A nanobody on the BppU N-terminal domain: reading an interface one change at a time

Target, a BppU N-terminal domain-containing protein from Lactobacillus: MINRIILDLSKKNNSLNEIIRLRQGENNSTEIQATVTANNQVYDLGGSAVELHMKKPDYEVYVEKATINNNEIICKLTSDAVKFAGKATAYFQITNKNSVVTTEDFKLDILPALNPVKKKDPNEPQPIDLQILK
Starting binder, a nanobody: QVQLQESGGGLVQAGGSLRLSCAASGNIFSRLASGWYRQAPGKEREFVASILRLGDTIYADSVKGRFTISRDNAKNTVYLQMNSLKPEDTAVYYCAVVQRELGSDDGLYEYWGQGTQVTVSS

Backbone model:
Amino acid sequence: MINRIILDLSKKNNSLNEIIRLRQGENNSTEIQATVTANNQVYDLGGSAVELHMKKPDYEVYVEKATINNNEIICKLTSDAVKFAGKATAYFQITNKNSVVTTEDFKLDILPALNPVKKKDPNEPQPIDLQILK
Amino acid sequence: QVQLQESGGGLVQAGGSLRLSCAASGNIFSRLASGWYRQAPGKEREFVASILRLGDTIYADSVKGRFTISRDNAKNTVYLQMNSLKPEDTAVYYCAVVQRELGSDDGLYEYWGQGTQVTVSS
Repeated sequence: MINRIILDLSKKNNSLNEIIRLRQGENNSTEIQATVTANNQVYDLGGSAVELHMKKPDYEVYVEKATINNNEIICKLTSDAVKFAGKATAYFQITNKNSVVTTEDFKLDILPALNPVKKKDPNEPQPIDLQILK
Repeated sequence: QVQLQESGGGLVQAGGSLRLSCAASGNIFSRLASGWYRQAPGKEREFVASILRLGDTIYADSVKGRFTISRDNAKNTVYLQMNSLKPEDTAVYYCAVVQRELGSDDGLYEYWGQGTQVTVSS
């Protein structure tokens, strides 16, 4: 399944993109094709390295390498990216000799598989939350 | 905050080698990139090299093939191995780290070291 999205570098309004839906545990079957914009113009990705940064439903951060083809970001999601069912938030990092920039966030909805990996308990203490509560 | 401390600079003859180190302290999350920049007197600061979260490296054309960036995550340290040094490499070298926390709309955060002098004599 190919999902085409447009991501802006301004990070001002990231709620307009469609939510990418996929099933838990799929491997390289969901592809993201992203066009990046800045100042109302298509951003040139030439010579850049691209990484997906994603907060998974279990709150762990997942990073995956993406490629560039025809000035689009191409990212095939691995089974590690979609291990747990639930909502995830991600952005692309674009890095070259001149800059490090990141896109606005986009959202994924990971649907349960037939034999899902157990989702993290929402009542389970988080290390950061425990530090805040002191 | 994040503090970056460079070391390993000095005076070296052309053709020689130096290894720079950048040790990070504080609550650092090197989730985007770590790298090196340099500034010669009267010139703008310029990019030298960076290493990304997954280990990909990027080099300025002027140093490619001579410089190698690397990282030791256990020590929170980034290195720049500089070989075949030229007088044109003379500059203050700065370590930098770029971060962004996911779910935070605070944008990119840049942290810089204070710099280490590299002088290459002919």

Residues are numbered sequentially along each chain as shown, not by an antibody scheme. The structures are predicted, and each binding verdict is computed from how the interface scores in them; nothing here is measured.

The site on the target is mostly strand surface. One part, around target Glu51, Val63, Glu64 and Lys65, mixes greasy and charged side chains. A second runs through target Thr95, Asn96 and Lys97, and a third through target Met54, Lys55, Thr89 and Tyr91. Near the edge lie target Lys11 and Asp105, which carry opposite charges.

The starting nanobody meets this surface with all three of its binding loops. In the first, the backbone of binder Leu32 hydrogen-bonds to target Gln93. In the second, Leu52 packs on target Glu51 and Thr95, Leu54 covers the patch from Glu51 to Lys65, Asp56 forms a salt bridge with target Lys65, and Ile58 lies on target Thr95, Asn96 and Lys97. In the third, Arg100 packs on target Tyr91 and Thr102 and forms a salt bridge with target Asp105, while Leu102 sits on target Met54, Lys55, Thr89 and Tyr91. Each design below changes the parent sequence, meaning the best one so far.

The first design changes arginine 31 to glycine, in the first loop. This variant is predicted to bind the target better, and it becomes the parent sequence. Neither the long, positively charged arginine nor the glycine makes a lasting contact with the target, so the contacts do not explain the gain.

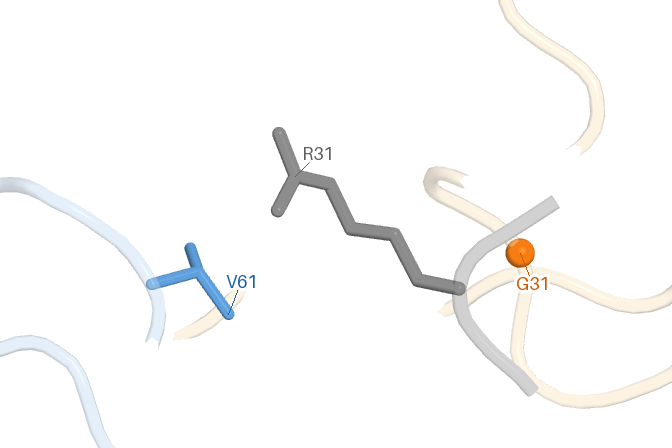
Arginine 31 to glycine, with target Val61 drawn; the old side chain is gray, the new one orange and the target blue. Throughout, dashed lines are the polar contacts of just the one model drawn; the text counts only contacts that most of the models share.

The next design combines isoleucine 58 to phenylalanine in the second loop with valine 98 to threonine and leucine 102 to phenylalanine in the third. Assessed with all three, the binder is predicted to outperform the parent sequence, and the changes are carried forward together. Phe58 keeps the contacts of Ile58 and adds target Ala49. Leu102 packs on target Val61 in the parent model; Phe102 also reaches His53, Met54, Lys55, Thr89 and Tyr91. Residue 98 only grazes target Val100 before and after. The larger aromatic faces probably help by covering more surface, but the three changes are not separated.

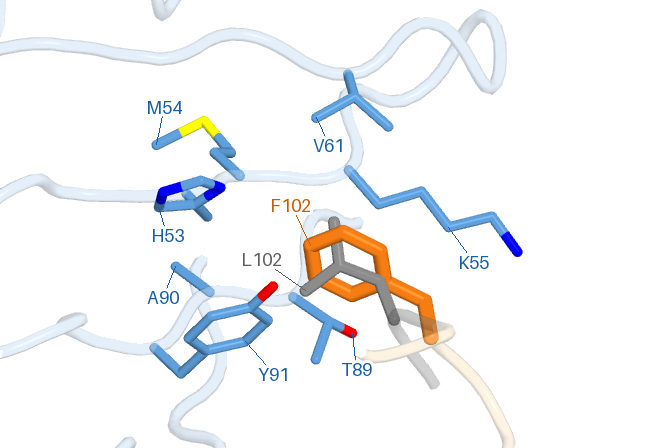
Leucine 102 to phenylalanine, beside target His53, Met54, Lys55, Val61, Thr89, Ala90 and Tyr91.

Another design changes leucine 52 to valine and leucine 54 to isoleucine in the second loop, and arginine 100 to threonine and aspartate 106 to arginine in the third. Predicted affinity for this set: a large decline from the parent sequence, which stays in place. The variant cannot be placed reliably on the target, so its new contacts are unknown. In the parent, Leu52 packs on target Thr95, Leu54 covers Glu51, Val63, Glu64 and Lys65, and Arg100 pairs with target Asp105. Threonine has no charge to keep that pairing, a likely part of the loss, though the four changes cannot be told apart.

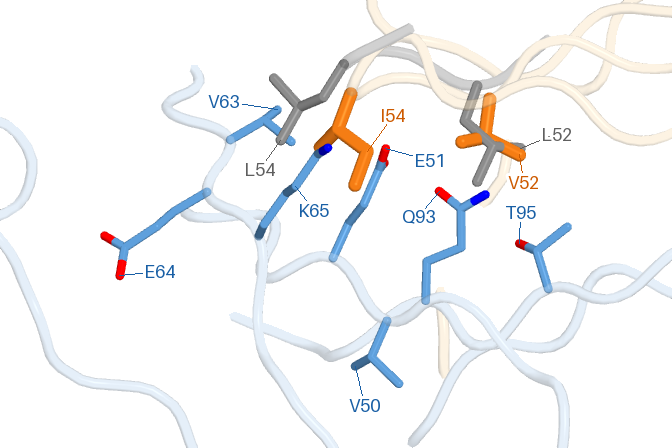
Leucine 52 to valine and leucine 54 to isoleucine, laid onto the earlier design's pose near target Val50, Glu51, Val63, Glu64, Lys65, Gln93 and Thr95.

Now take leucine 32 to serine in the first loop, with arginine 53 to lysine and phenylalanine 58 to glutamate in the second. Relative to the parent sequence, this trio seems, by prediction, to disfavor complex formation strongly, and it is dropped. Again the model gives no dependable placement. In the parent, Leu32 packs on target Tyr91, Gln93 and Val100, Arg53 on Val63, and Phe58 on Ala49, Thr95, Asn96 and Lys97. Two greasy side chains give way to polar or charged ones, which probably costs packing; the share of each change stays unknown.

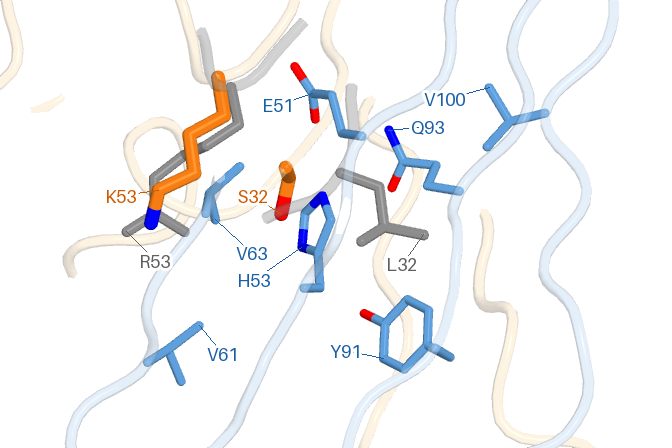
Leucine 32 to serine and arginine 53 to lysine, with target Glu51, His53, Val61, Val63, Tyr91, Gln93 and Val100.

The following design joins leucine 32 to phenylalanine in the first loop with aspartate 106 to tyrosine and leucine 108 to glutamate in the third. The variant is predicted to bind the target much worse, so the parent sequence is kept. Phe32 still packs on target Tyr91 and Gln93, and its backbone still bonds to Gln93, but it loses Val100. Leu108 also packed on Val100; Glu108 instead forms a salt bridge with target Lys11 and a hydrogen bond with Thr102. Tyr106 makes no lasting contact. Perhaps the new polar contacts do not repay the lost greasy packing at Val100, but the set does not isolate a cause.

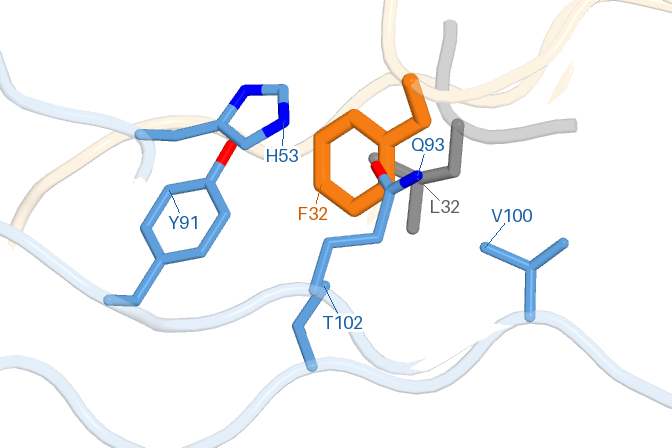
Leucine 32 to phenylalanine, near target His53, Tyr91, Gln93, Val100 and Thr102.

Leucine 108 to proline, in the third loop, comes alone. Assessed with this change, the binder is predicted to perform like the parent sequence, and leucine is retained. Leu108 packs on target Val100, whereas Pro108 only brushes Lys11, Val100 and Thr102. The backbone of binder Gly103 gains a hydrogen bond to target Asp105, which may offset the lighter packing.

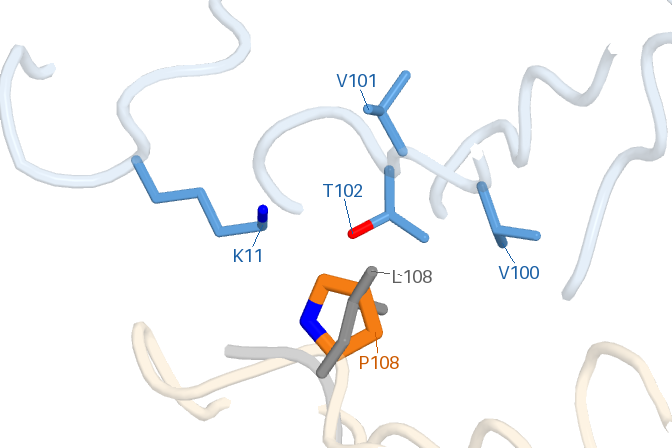
Leucine 108 to proline, near target Lys11, Val100, Val101 and Thr102.

In the first loop, serine 34 becomes methionine. Predicted affinity for this change: a decline from the parent sequence, so serine stays. Neither side chain touches the target. Elsewhere, Leu32 loses its packing on target Val100, while the backbone of Gly103 gains a bond to Asp105. Methionine is much larger than serine and may disturb the neighboring loop from behind the interface.

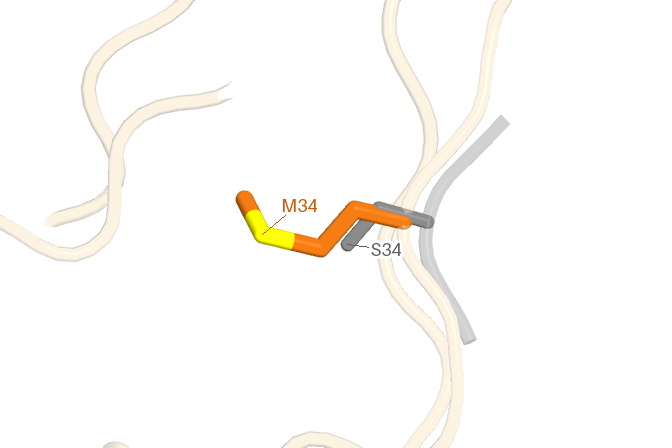
Serine 34 to methionine, with no target residue close enough to be drawn.

Phenylalanine 58 to asparagine is next, again in the second loop. Relative to the parent sequence, this single change seems, by prediction, to disfavor complex formation strongly, and it is not kept. Phe58 lies across target Ala49, Thr95, Asn96 and Lys97; with asparagine the binder has no trustworthy placement. A small polar side chain likely cannot replace the broad greasy face of phenylalanine.

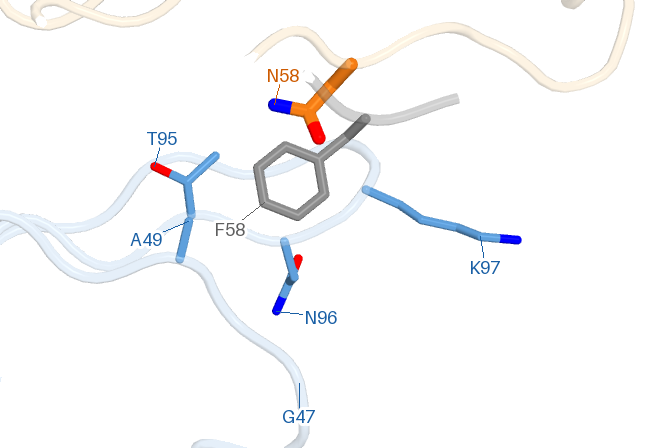
Phenylalanine 58 to asparagine, with target Gly47, Ala49, Thr95, Asn96 and Lys97.

A four-part design follows: alanine 33 to valine in the first loop, arginine 53 to tyrosine and aspartate 56 to threonine in the second, and aspartate 106 to glutamate in the third. This variant is predicted to bind the target better, and all four changes enter the parent sequence. Val33 now packs on target Val100, as Leu32 gives up that contact. Arg53 packed on target Val63; Tyr53 packs there and on His53, and its backbone bonds to Glu51. Thr56 gives up the salt bridge with target Lys65 but also removes a negative charge near Glu51. Asp106 only grazed Lys11; Glu106 packs on Lys11 and Asp105, its backbone bonds to Lys11, and its side chain bonds to the backbone of Asp105. The added contacts plausibly outweigh the lost salt bridge, but no single change can claim the gain.

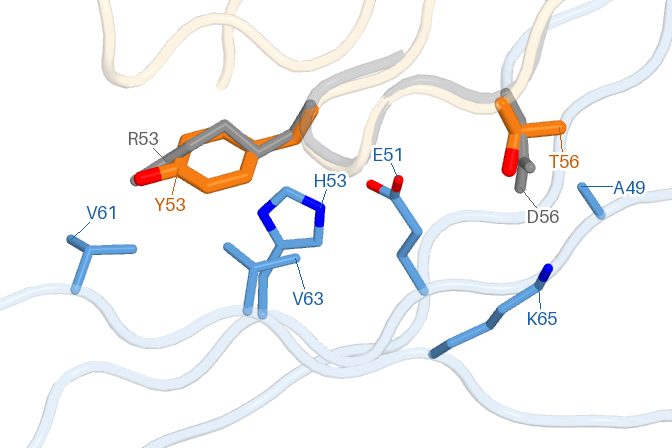
Arginine 53 to tyrosine and aspartate 56 to threonine, with target Ala49, Glu51, His53, Val61, Val63 and Lys65.

Leucine 54 to tyrosine tests the middle of the second loop. Assessed with it, the binder is predicted to underperform the parent sequence by a wide margin, and leucine remains. Tyr54 keeps its backbone bond to target Glu51 and its packing on Val63, Glu64 and Lys65, but no longer packs on Glu51. Farther away, Tyr53 loses His53, and Glu106 loses both hydrogen bonds, to Lys11 and to the backbone of Asp105. The bulkier side chain probably fits this patch poorly and unsettles its surroundings.

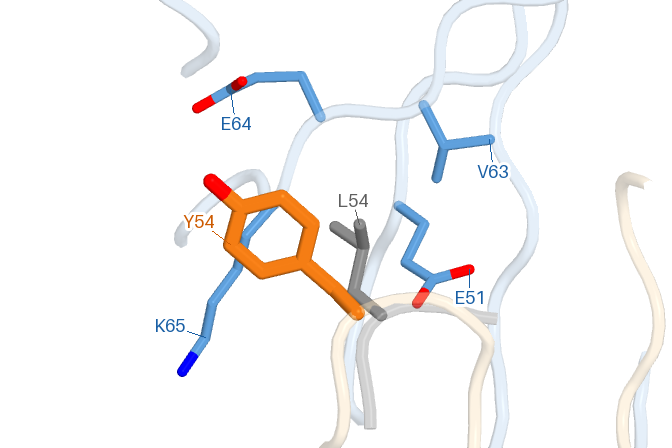
Leucine 54 to tyrosine, near target Glu51, Val63, Glu64 and Lys65.

Four changes come together in the next design: leucine 52 to phenylalanine, leucine 54 to asparagine, arginine 100 to leucine and glutamate 106 to lysine. Predicted affinity for the set: a large decline from the parent sequence, which is unchanged. No reliable placement emerges. Leucine 100 cannot form the parent's salt bridge with target Asp105, and lysine 106 would bring positive charge toward target Lys11. Both plausibly hurt, but the second-loop changes may contribute too.

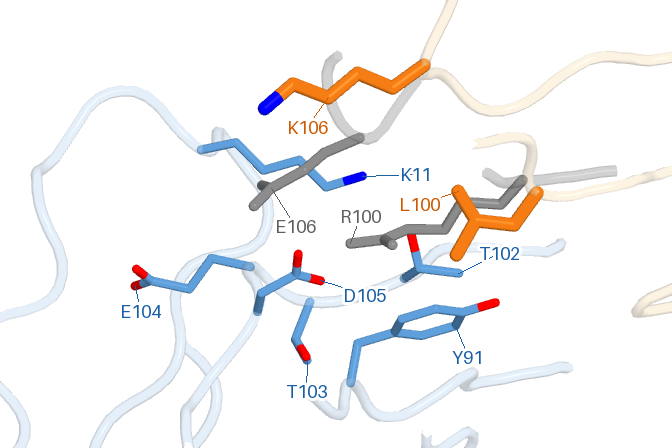
Arginine 100 to leucine and glutamate 106 to lysine, laid onto the earlier design's pose near target Lys11, Tyr91, Thr102, Thr103, Glu104 and Asp105.

Phenylalanine 58 to tyrosine is a gentler swap in the second loop. Relative to the parent sequence, it seems, by prediction, to disfavor complex formation, and phenylalanine stays. Tyr58 still packs on target Thr95, Asn96 and Lys97, and its side chain gains a hydrogen bond to the backbone of Thr95, but it loses Ala49. The added polar group probably does not repay that lost packing.

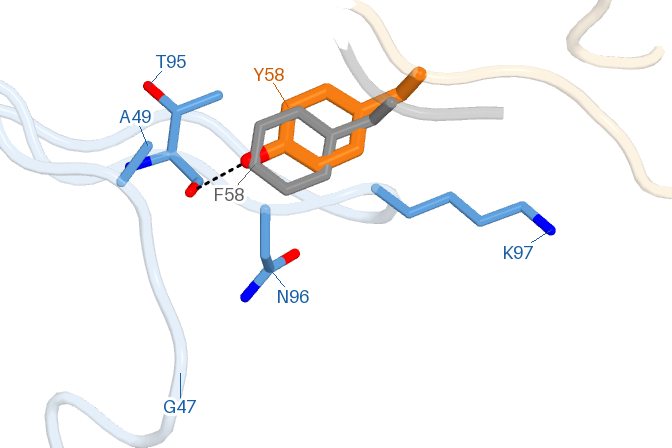
Phenylalanine 58 to tyrosine, with target Gly47, Ala49, Thr95, Asn96 and Lys97.

Next come leucine 54 to glycine, glutamate 106 to aspartate and leucine 108 to tyrosine. The variant is predicted to bind the target much worse and is set aside. The whole binder shifts on the target. Gly54 keeps only its backbone bond to target Glu51, Asp106 keeps packing on Lys11 but loses its other contacts, and Tyr108 gains a hydrogen bond to Thr102. Framework Phe47 leaves Lys97, Tyr53 leaves His53, and Phe58 leaves Ala49. Glycine has no side chain to fill the leucine's place, a likely contributor within this mixed set.

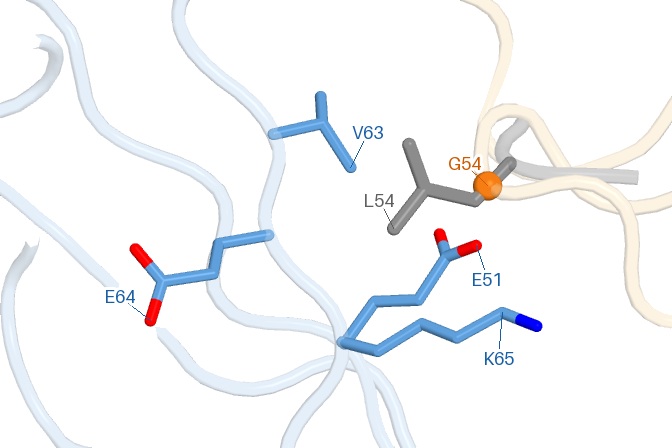
Leucine 54 to glycine, with target Glu51, Val63, Glu64 and Lys65.

Phenylalanine 29 to leucine lies in the first loop. Assessed with this change, the binder is predicted to perform like the parent sequence, and phenylalanine is kept. Neither residue contacts the target, which fits the flat result.

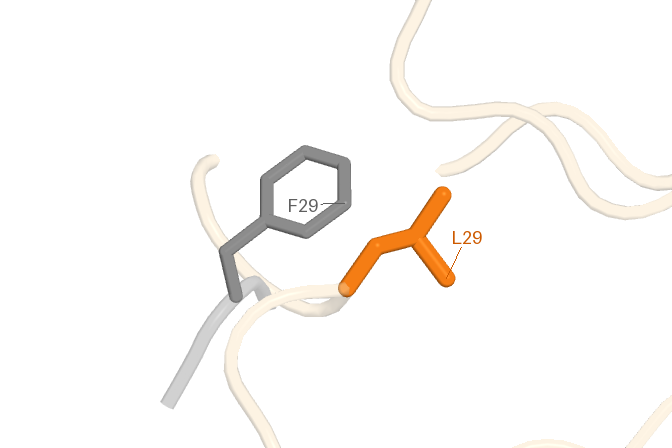
Phenylalanine 29 to leucine, with no target residue close enough to be drawn.

Leucine 54 to isoleucine exchanges one greasy side chain for another of the same size. Predicted affinity for this change: a large decline from the parent sequence, so leucine remains. Ile54 keeps its backbone bond to target Glu51 and packs on Glu51, Val63 and Lys65, but loses Glu64. Phe47, Tyr53 and Phe58 also lose their contacts with target Lys97, His53 and Ala49, respectively. Since size and greasiness barely change, the branching of the side chain is the likely problem.

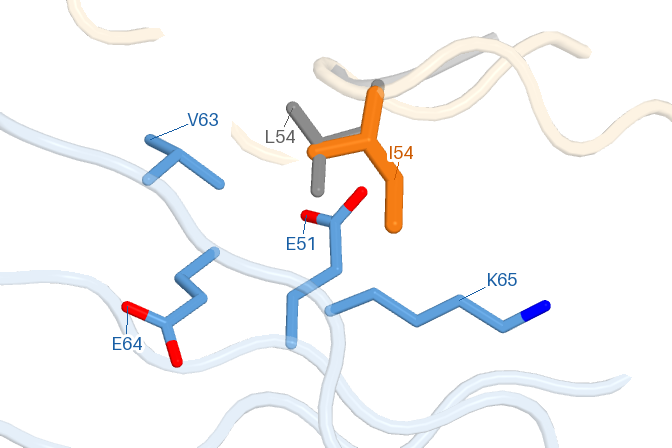
Leucine 54 to isoleucine, near target Glu51, Val63, Glu64 and Lys65.

Arginine 100 to alanine tests the third loop's charged anchor by itself. Relative to the parent sequence, it seems, by prediction, to disfavor complex formation strongly, and arginine stays. Arg100 packs on target Tyr91 and Thr102, hydrogen-bonds to Thr102 and to the backbone of Thr103, and forms a salt bridge with Asp105. Ala100 merely grazes Tyr91 and Thr102, and Glu106 loses its hydrogen bonds to Lys11 and Asp105. Alanine is too short and has no charge to replace arginine's contacts, which probably accounts for much of the loss.

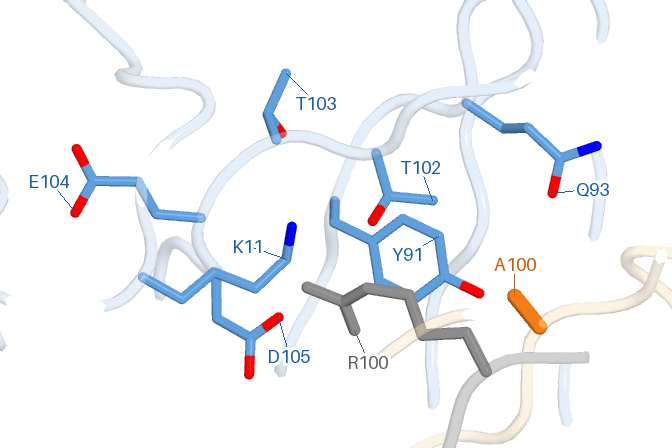
Arginine 100 to alanine, with target Lys11, Tyr91, Gln93, Thr102, Thr103, Glu104 and Asp105.

Three third-loop changes follow: glycine 103 to tyrosine, glutamate 106 to tyrosine and leucine 108 to phenylalanine. This variant is predicted to bind the target much worse, and the parent sequence stands. None of the new side chains holds a contact with the target. The contacts of Glu106 with Lys11 and Asp105 vanish, as do the light touches from Gly103 and Leu108. Three bulky rings may crowd the loop, though the set cannot show which one matters.

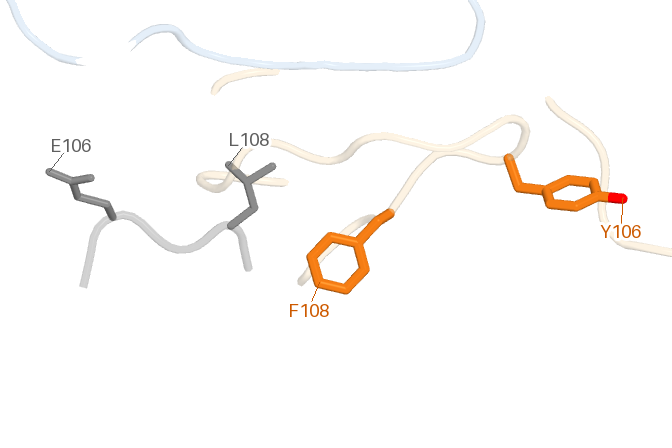
Glutamate 106 to tyrosine and leucine 108 to phenylalanine, with the old binder laid onto the new pose and no target residue close enough to be drawn.

Tyrosine 59 to serine sits at the end of the second loop. Assessed with this change, the binder is predicted to perform like the parent sequence, and tyrosine is retained. Both side chains only brush target Lys97, so there is little contact to lose.

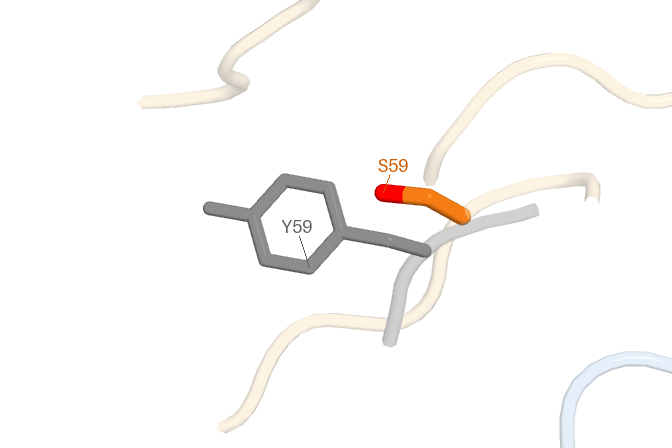
Tyrosine 59 to serine, with no target residue close enough to be drawn.

The best design overall therefore carries glycine 31, valine 33, tyrosine 53, threonine 56, phenylalanine 58, threonine 98, phenylalanine 102 and glutamate 106. It is predicted to bind far better than the starting nanobody.

Final binder: QVQLQESGGGLVQAGGSLRLSCAASGNIFSGLVSGWYRQAPGKEREFVASILYLGTTFYADSVKGRFTISRDNAKNTVYLQMNSLKPEDTAVYYCAVTQREFGSDEGLYEYWGQGTQVTVSS

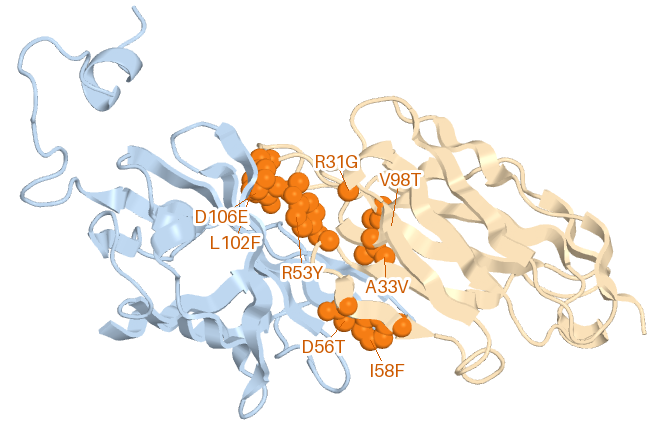
The whole final complex, with the target pale blue, the binder pale orange and the side chains that differ from the start shown as orange spheres.

What does this target want from a binder? The predictions favor leucine at binder position 54, against target Glu51, Val63, Glu64 and Lys65. Isoleucine and tyrosine each fail there alone, so greasiness is not enough; shape matters too. At position 58 they favor phenylalanine over target Ala49, Thr95, Asn96 and Lys97. Tyrosine is worse and asparagine much worse, so polar replacements are best avoided. At position 100 they favor arginine, whose length and positive charge serve target Tyr91, Thr102, Thr103 and Asp105; alanine alone is very costly.

Other preferences are less certain because the changes came in groups. Phenylalanine 102, over target His53 to Val61 and Tyr91, and tyrosine 53, over His53 and Val63, both arrived in favorable sets. So did glutamate 106, beside target Lys11 and Asp105, and the sets that replaced it all did much worse. Leucine 52 is also worth keeping, since both sets that altered it failed. Away from direct contact, glycine suits position 31 and methionine harms position 34, while positions 29 and 59 tolerate the changes tried. The predictions favor broad greasy cover on the strands, a positive charge facing target Asp105, and caution with any new polar contact that costs packing.